# Mutations in an antibody Fv modelled against a Devosia bacteriocin-protection protein

The target is a bacteriocin-protection protein from an unclassified Devosia, possibly a single domain of it.

Target sequence: MSTSLASDITEALRSNTAALSTFEGLPPSHKREYLDWIEQAKRDDTRQRRIAGMIERLTRATHGQA

Starting Fv, with heavy (H:) and light (L:) chains each numbered sequentially: VH: QVQLVQSGAEVKKPGSSVKVSCKASGGTSSSISISWVRQAPGQGLEWMGWISTVIEEENYAQKFQGRVIITADESSNTAYMELNSLKSEDTAVYYCAKKGHYYDGGGYGRSIKALGIWGQGTMVTVSS VL: DIVLTQTPLSLPVSLGDQASISCRSSQSVLFSDGNNYLHWYLQKPGQSPKLLIYKASNRFSGVPDRFSGSGSGTDFTLKISRVEAEDLGVYFCSQSLQNSPITFGAGTKLELK

Predicted structure:
């Protein structure tokens, strides 16, 4: 199995149950888009911003956006 | 298997604009993550820009910054490339393309980060 | 922008020959994840480009095993062990080290002698 998420991504999702629930329901294509975007960050500060950006997008949907 | 189907050929006058569409169909993908690449007759490939509706980002090659607008409509699975202030040098085939993926035992696969799926191309001719 | 220089620009061959095409990048395309983000495409006459090799050495789905890629950092090679008629066309290397910009080499035309 080479599909495990990096630990910082896993921790961010586990720290936000709404984001985790939304992420797990995403189509494979959407999961790949987020993960690819995060992993391509050259600098760690960019990586952490992208992780936070994913969480924000995932919880935006649970706050009632259609 | 995802397919990308582009709008038909266009003939345009200098100074005008063109908007080429690229509709994704087939497969299980509902995301729009599309690059645009052009090729002038007898020339090489030139990346113009990219959009992703998932991460809400678009990027353009510096050469086209200010003249190209890339947009997407998720409800129709269609991306668009609009090129403004057309010149004869913009005569080219315009391709849309999408990154491929492969499965290594995971449920959602991995990006190959290379353009694995290409549209058929749209010839845009700019002449007086 | 990362500049990719392909050599040769034209490669005349006979069917059955081995062919070798070089791509040299102005900057390393080796990323911190250990992958080289250098790819090879074939464009046959009148067709869209098709992906052959991704991340330096991985054959894309449906690509025959006579195609192989090698190299790391700045120097990359595409080899065709026995050229067939369907292999004729223009070969492009490309890099996607960062999402933007993607750049392409100028192409190598594989053609019959």
């Amino acid at each position: 199995m080479s599909t495990s998420l990096a630990s910082d991504i896993t921790e961010a999702l586990r720290s936000n149950t709404a984001a985790l629930s939304t992420f797990e329901g995403l189509p494979p294509s959407h999961k790949r888009e987020y993960l690819d975007w995060i992993e391509q960050a050259k600098r760690d500060d960019t990586r952490q911003r992208r992780i936070a950006g994913m969480i924000e997008r995932l919880t935006r949907a649970t706050h009632g956006q259609a | 298997q995802v397919q990308l189907v582009q709008s038909g050929a266009e003939v345009k006058k200098p100074g005008s604009s063109v908007k080429v569409s690229c509709k994704a169909s087939g497969g299980t993908s509902s995301s729009i993550s599309i690059s645009w690449v052009r090729q002038a007759p007898g020339q090489g490939l030139e990346w113009m820009g990219w959009i992703s509706t998932v991460i809400e980002e678009e990027n353009y090659a510096q050469k086209f910054q200010g003249r190209v607008i890339i947009t997407a409509d998720e409800s129709s699975n269609t991306a668009y490339m609009e090129l403004n202030s057309l010149k004869s040098e913009d005569t080219a085939v315009y391709y849309c393309a999408k990154k491929g993926h492969y499965y290594d035992g995971g449920g959602y696969g991995r990006s190959i980060k290379a353009l694995g799926i290409w549209g058929q191309g749209t010839m845009v001719t700019v002449s007086s | 922008d990362i500049v990719l220089t392909q050599t040769p620009l034209s490669l005349p061959v006979s069917l059955g020959d081995q062919a070798s095409i070089s791509c040299r990048s102005s900057q390393s395309v080796l990323f911190s994840d250990g992958n080289n983000y250098l790819h090879w495409y074939l464009q046959k006459p009148g067709q869209s480009p098709k992906l052959l090799i991704y991340k330096a050495s991985n054959r894309f789905s449906g690509v025959p095993d006579r195609f192989s890629g090698s190299g790391s950092g700045t120097d990359f090679t595409l080899k065709i062990s026995r050229v067939e008629a369907e292999d004729l066309g223009v070969y492009f290397c490309s890099q996607s080290l960062q999402n933007s910009p993607i750049t392409f080499g100028a192409g190598t035309k594989l053609e019959l002698k």

All structures and outcomes described here are computed, and none has been measured experimentally.

## Round 1: H:V54P

H:V54P, in CDR-H2, is predicted to be deleterious. H:Val54 rests against target His30, Glu33 and Tyr34. Proline keeps the first two contacts but meets Tyr34 through a backbone hydrogen bond instead. The lost packing, or the ring's constraint on the loop, may outweigh small gains elsewhere.

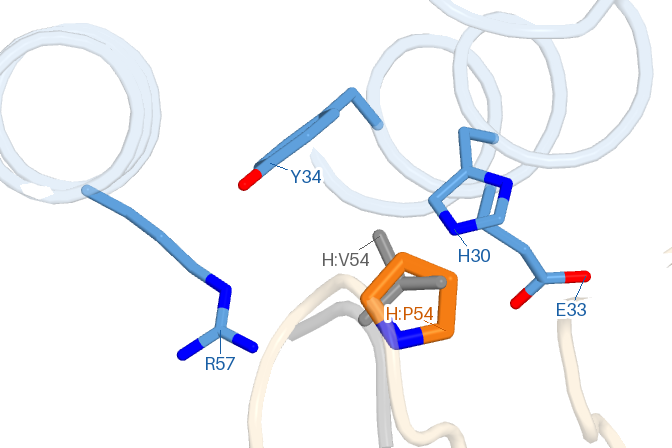
H:V54P beside target His30, Glu33, Tyr34 and Arg57, with the old side chain gray, the new one orange and target residues blue. Each close-up shows one of several predicted models, with close polar atoms joined by dashes; the text counts only contacts that most of the models share.

## Round 2: H:S33D

H:S33D comes out behind in the prediction. In CDR-H1, H:Ser33 hydrogen-bonds to target Glu33, whereas aspartate sets one negative charge beside another. H:Ser31 picks up a bond to Glu33, but apparently cannot offset the repulsion.

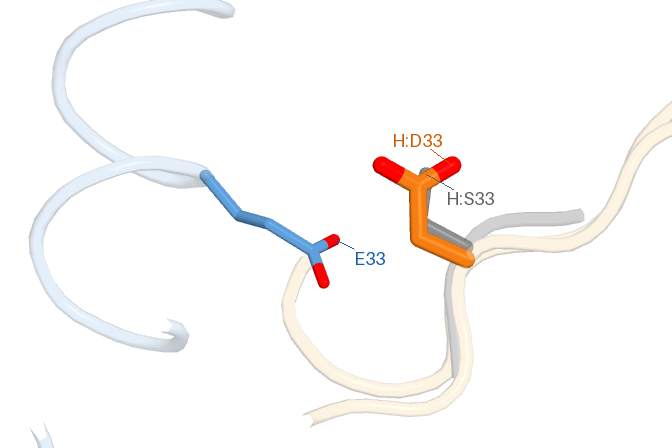
H:S33D with target Glu33.

## Round 3: H:E56Y

H:E56Y brings a large predicted loss. H:Glu56, in CDR-H2, forms salt bridges with target Arg57 and Arg60. Tyrosine lies against both arginines but has no negative charge, suggesting that contact alone is a poor substitute for charge pairing.

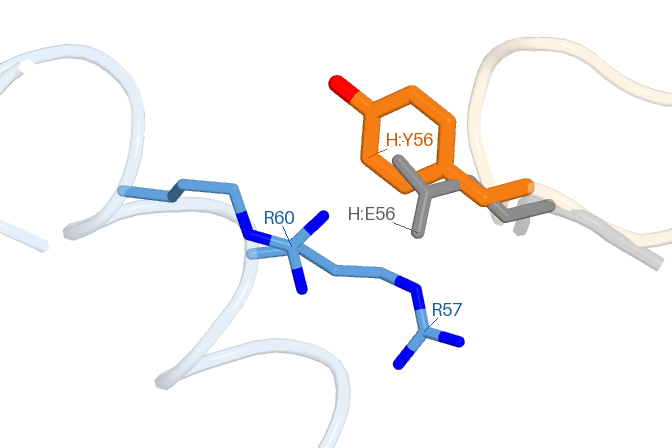
H:E56Y with target Arg57 and Arg60.

## Round 4: H:S30Q

H:S30Q is predicted to be neutral. Serine and glutamine alike only graze target Ser29 and His30 from this CDR-H1 position, so the longer side chain adds no real contact.

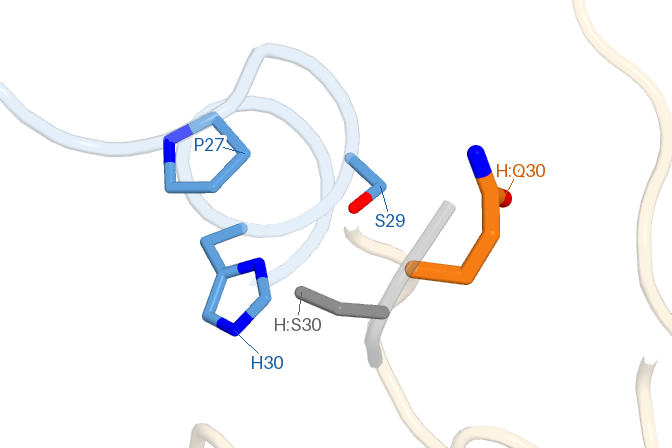
H:S30Q near target Pro27, Ser29 and His30.

## Round 5: H:E56R

H:E56R is computed to be unfavorable. The salt bridges to target Arg57 and Arg60 give way to a cluster of positive charges, and H:Lys113 also loses its bridge to target Asp36. Removal of the acid is the likely cause shared with H:E56Y, though the contacts do not explain why tyrosine fares worse.

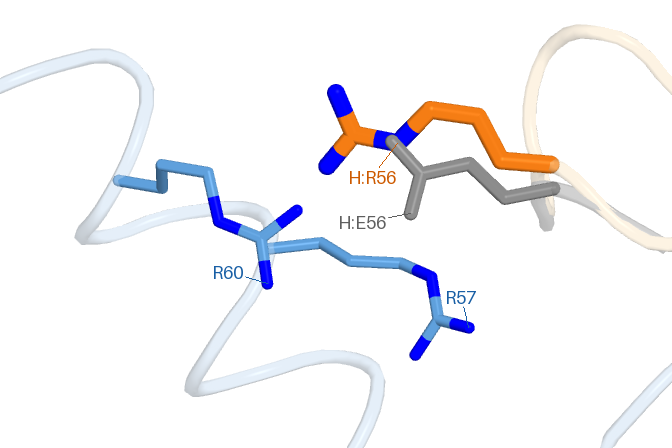
H:E56R with target Arg57 and Arg60.

## Round 6: H:S29G

H:S29G leaves the prediction essentially unchanged. H:Ser29, in CDR-H1, hardly reaches target Ser29, while glycine makes a backbone hydrogen bond to it. L:Gln98 gains contact with target Lys42 and the bridge from H:Lys113 to target Asp36 disappears, so the changes may cancel.

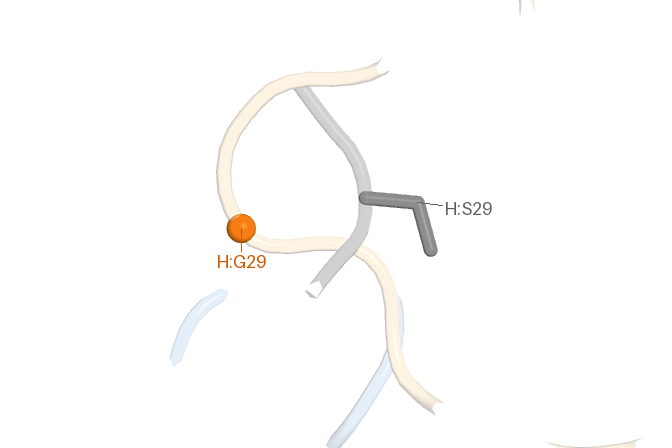
H:S29G, with the old binder laid onto the new pose and no target residue close enough to draw.

## Round 7: H:G106Y

For H:G106Y, the computed effect is neutral. Glycine in CDR-H3 only brushes target Thr3; tyrosine packs against it, as does H:Asp104. H:Lys113 again loses its salt bridge, and the added contact near the target's N-terminus yields no net benefit.

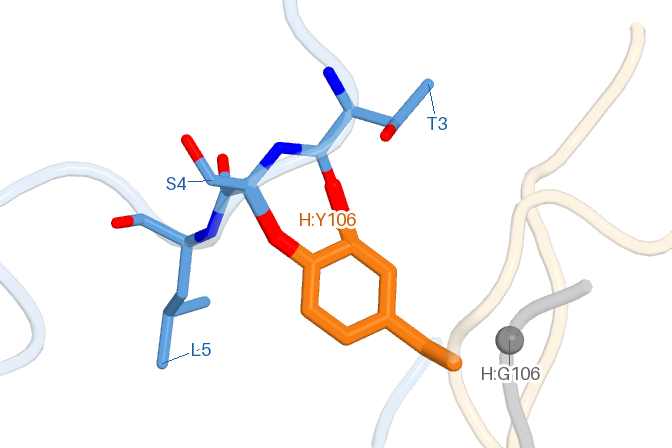
H:G106Y with target Thr3, Ser4 and Leu5.

## Round 8: H:Y108K

H:Y108K falls far behind in the prediction. H:Tyr108, in CDR-H3, lies against target Lys31 and Leu35 and makes a backbone hydrogen bond with Arg32. Lysine gives up all of these and merely skims target Met1 and Ser2, while H:Ser111 loses contact with target Asp36. A flexible cation probably suits neither the nonpolar surface nor its basic neighbors.

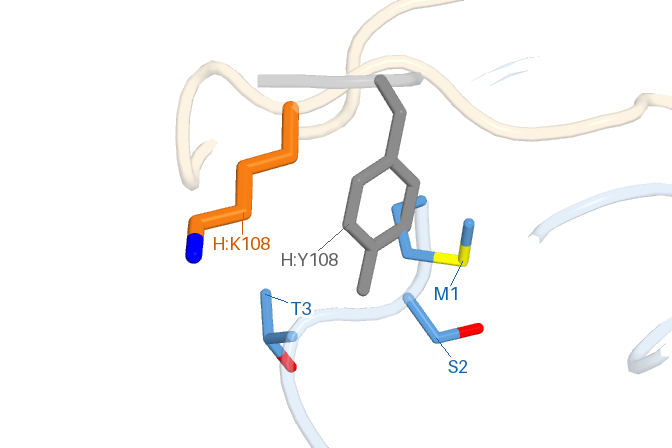
H:Y108K with target Met1, Ser2 and Thr3, the old binder laid onto the new pose.

## Round 9: H:G109S

H:G109S is predicted to be beneficial and is carried forward as the running best. Glycine scarcely contacts target Arg32, whereas serine packs against Pro28 and Arg32 and hydrogen-bonds to the latter.

Other CDR-H3 contacts change too. H:Asp104 and H:Arg110 bond to target Ser4, and H:Tyr108 reaches target Leu5, at the cost of its backbone bond to Arg32 and the H:Lys113 salt bridge. A side chain here plausibly fills a gap and settles the loop against the target.

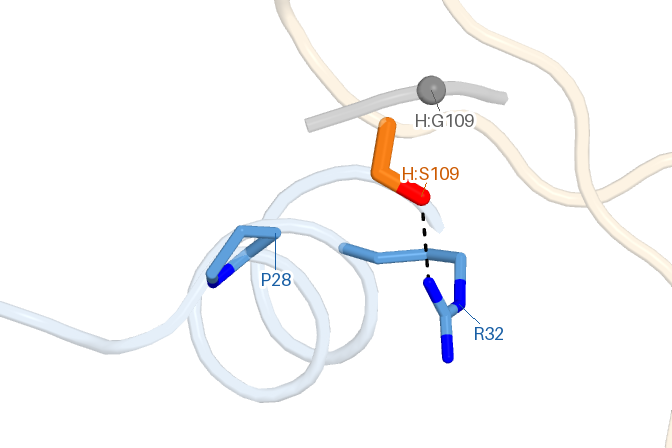
H:G109S with target Pro28 and Arg32.

## Round 10: H:S31Q

H:S31Q gives a predicted gain and joins H:G109S in the running best. H:Ser31 touches target Ser29 and His30, yet glutamine has no stable contact. Instead, neighboring H:Ile32 now packs against target Ser29, His30 and Glu33. The benefit therefore seems indirect, arising from a CDR-H1 arrangement that presents isoleucine to the helix.

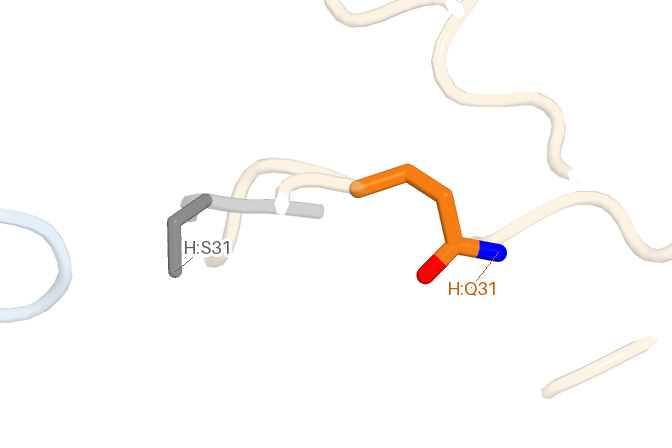
H:S31Q, with the old binder laid onto the new pose and no target residue near enough to show.

## Round 11: H:K113N

H:K113N comes out level with the running best. By now H:Lys113, in CDR-H3, has only marginal contact with target Asp36 and Gln40. Asparagine hydrogen-bonds to both, and H:Glu57 packs against target Trp37. The new bonds may simply replace ones made with water.

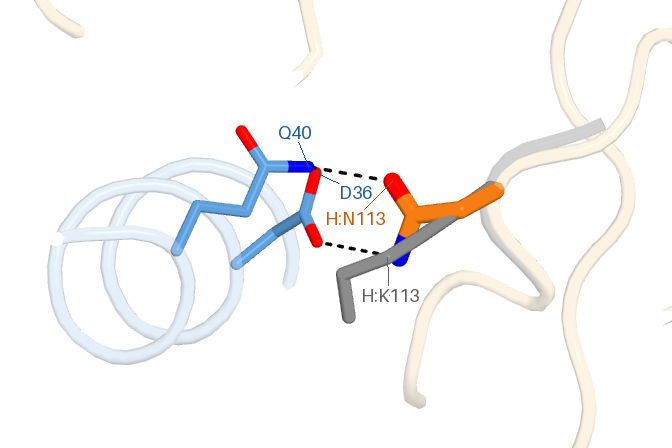
H:K113N with target Asp36 and Gln40.

## Round 12: H:Y108F

H:Y108F produces neither a predicted gain nor a loss. Phenylalanine retains tyrosine's packing against target Ser2, Leu5, Lys31 and Leu35 and adds Phe23. At target Asp36, a backbone bond from H:Ser111 appears while the salt bridge from H:Lys99 is lost. Taken with H:Y108K, this suggests that the ring matters and the hydroxyl is dispensable.

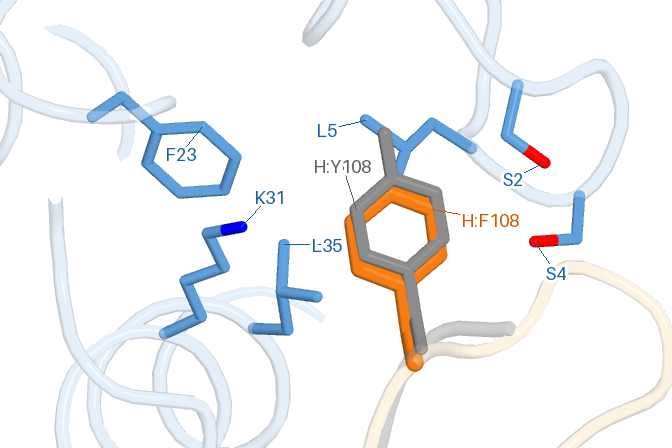
H:Y108F with target Ser2, Ser4, Leu5, Phe23, Lys31 and Leu35.

## Round 13: H:Y103L

H:Y103L is computed to be neutral. H:Tyr103, in CDR-H3, only just reaches target Pro28, and leucine makes no lasting contact, so there is probably little to lose. The same exchange of bonds occurs at target Asp36 as with H:Y108F, and L:Gln98 meets target Lys42.

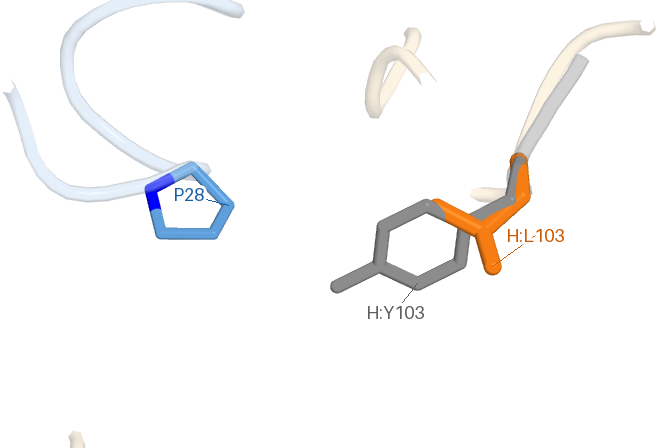
H:Y103L near target Pro28.

## Round 14: H:E56R

Applied to the current running best, H:E56R is again predicted to be deleterious. Arginine faces target Arg57 and Arg60 where glutamate paired with them. No other contact is lost this time, which strengthens the inference that the charge at this position is responsible.

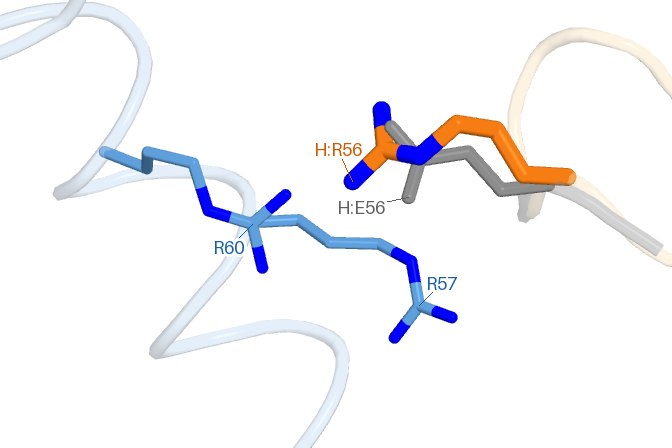
H:E56R beside target Arg57 and Arg60.

## Round 15: H:S109L

H:S109L makes no appreciable difference to the prediction. Leucine loses serine's hydrogen bond to target Arg32 but packs against Pro28, Ser29 and Arg32. Among other shifts, H:Arg110 replaces H:Lys99 in bridging to target Asp36, while H:His101 leaves Arg32 and H:Asp104 leaves target Ser4. Since leucine matches serine, occupying this space may matter more than the hydrogen bond.

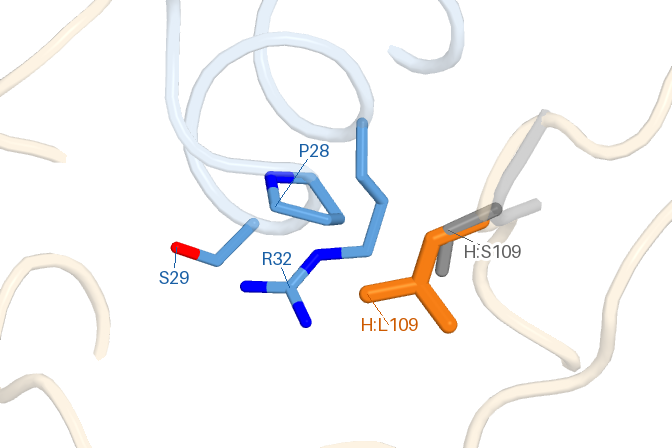
H:S109L with target Pro28, Ser29 and Arg32.

## The resulting design

The best design overall carries H:G109S and H:S31Q. It comes out far ahead of the starting Fv in the prediction, with a confidently modelled interface.

Final sequence: VH: QVQLVQSGAEVKKPGSSVKVSCKASGGTSSQISISWVRQAPGQGLEWMGWISTVIEEENYAQKFQGRVIITADESSNTAYMELNSLKSEDTAVYYCAKKGHYYDGGGYSRSIKALGIWGQGTMVTVSS VL: DIVLTQTPLSLPVSLGDQASISCRSSQSVLFSDGNNYLHWYLQKPGQSPKLLIYKASNRFSGVPDRFSGSGSGTDFTLKISRVEAEDLGVYFCSQSLQNSPITFGAGTKLELK

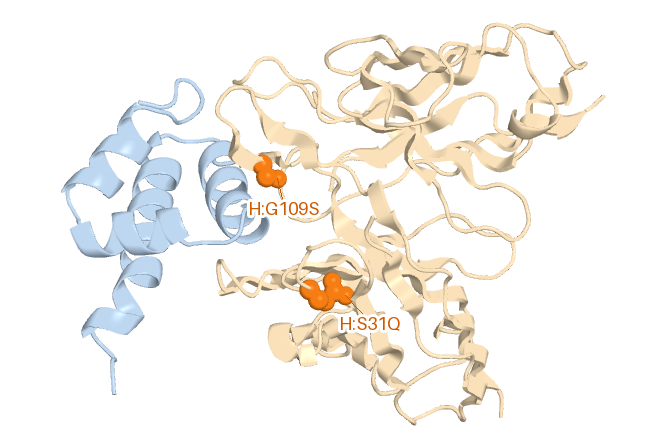
The final complex, with the target pale blue, the binder pale orange and side chains differing from the start as orange spheres.

## What the target wants from a binder

The predictions favor a heavy-chain interface with two especially sensitive positions: an acid at H:56, facing target Arg57 and Arg60, and an aromatic ring at H:108, against target Leu5, Lys31 and Leu35. They also favor a neutral hydrogen-bond donor at H:33 for target Glu33, valine at H:54 against target His30 and Tyr34, and serine or leucine rather than glycine at H:109, beside target Pro28 and Arg32. Glutamine at H:31 appears to help by letting H:Ile32 pack.

Changes to avoid are removing the H:56 acid, placing an acid beside target Glu33, and introducing lysine at H:108 or proline at H:54. Extra bulk or hydrogen bonds at the margins, as at H:30, H:106 and H:113, bring no predicted advantage.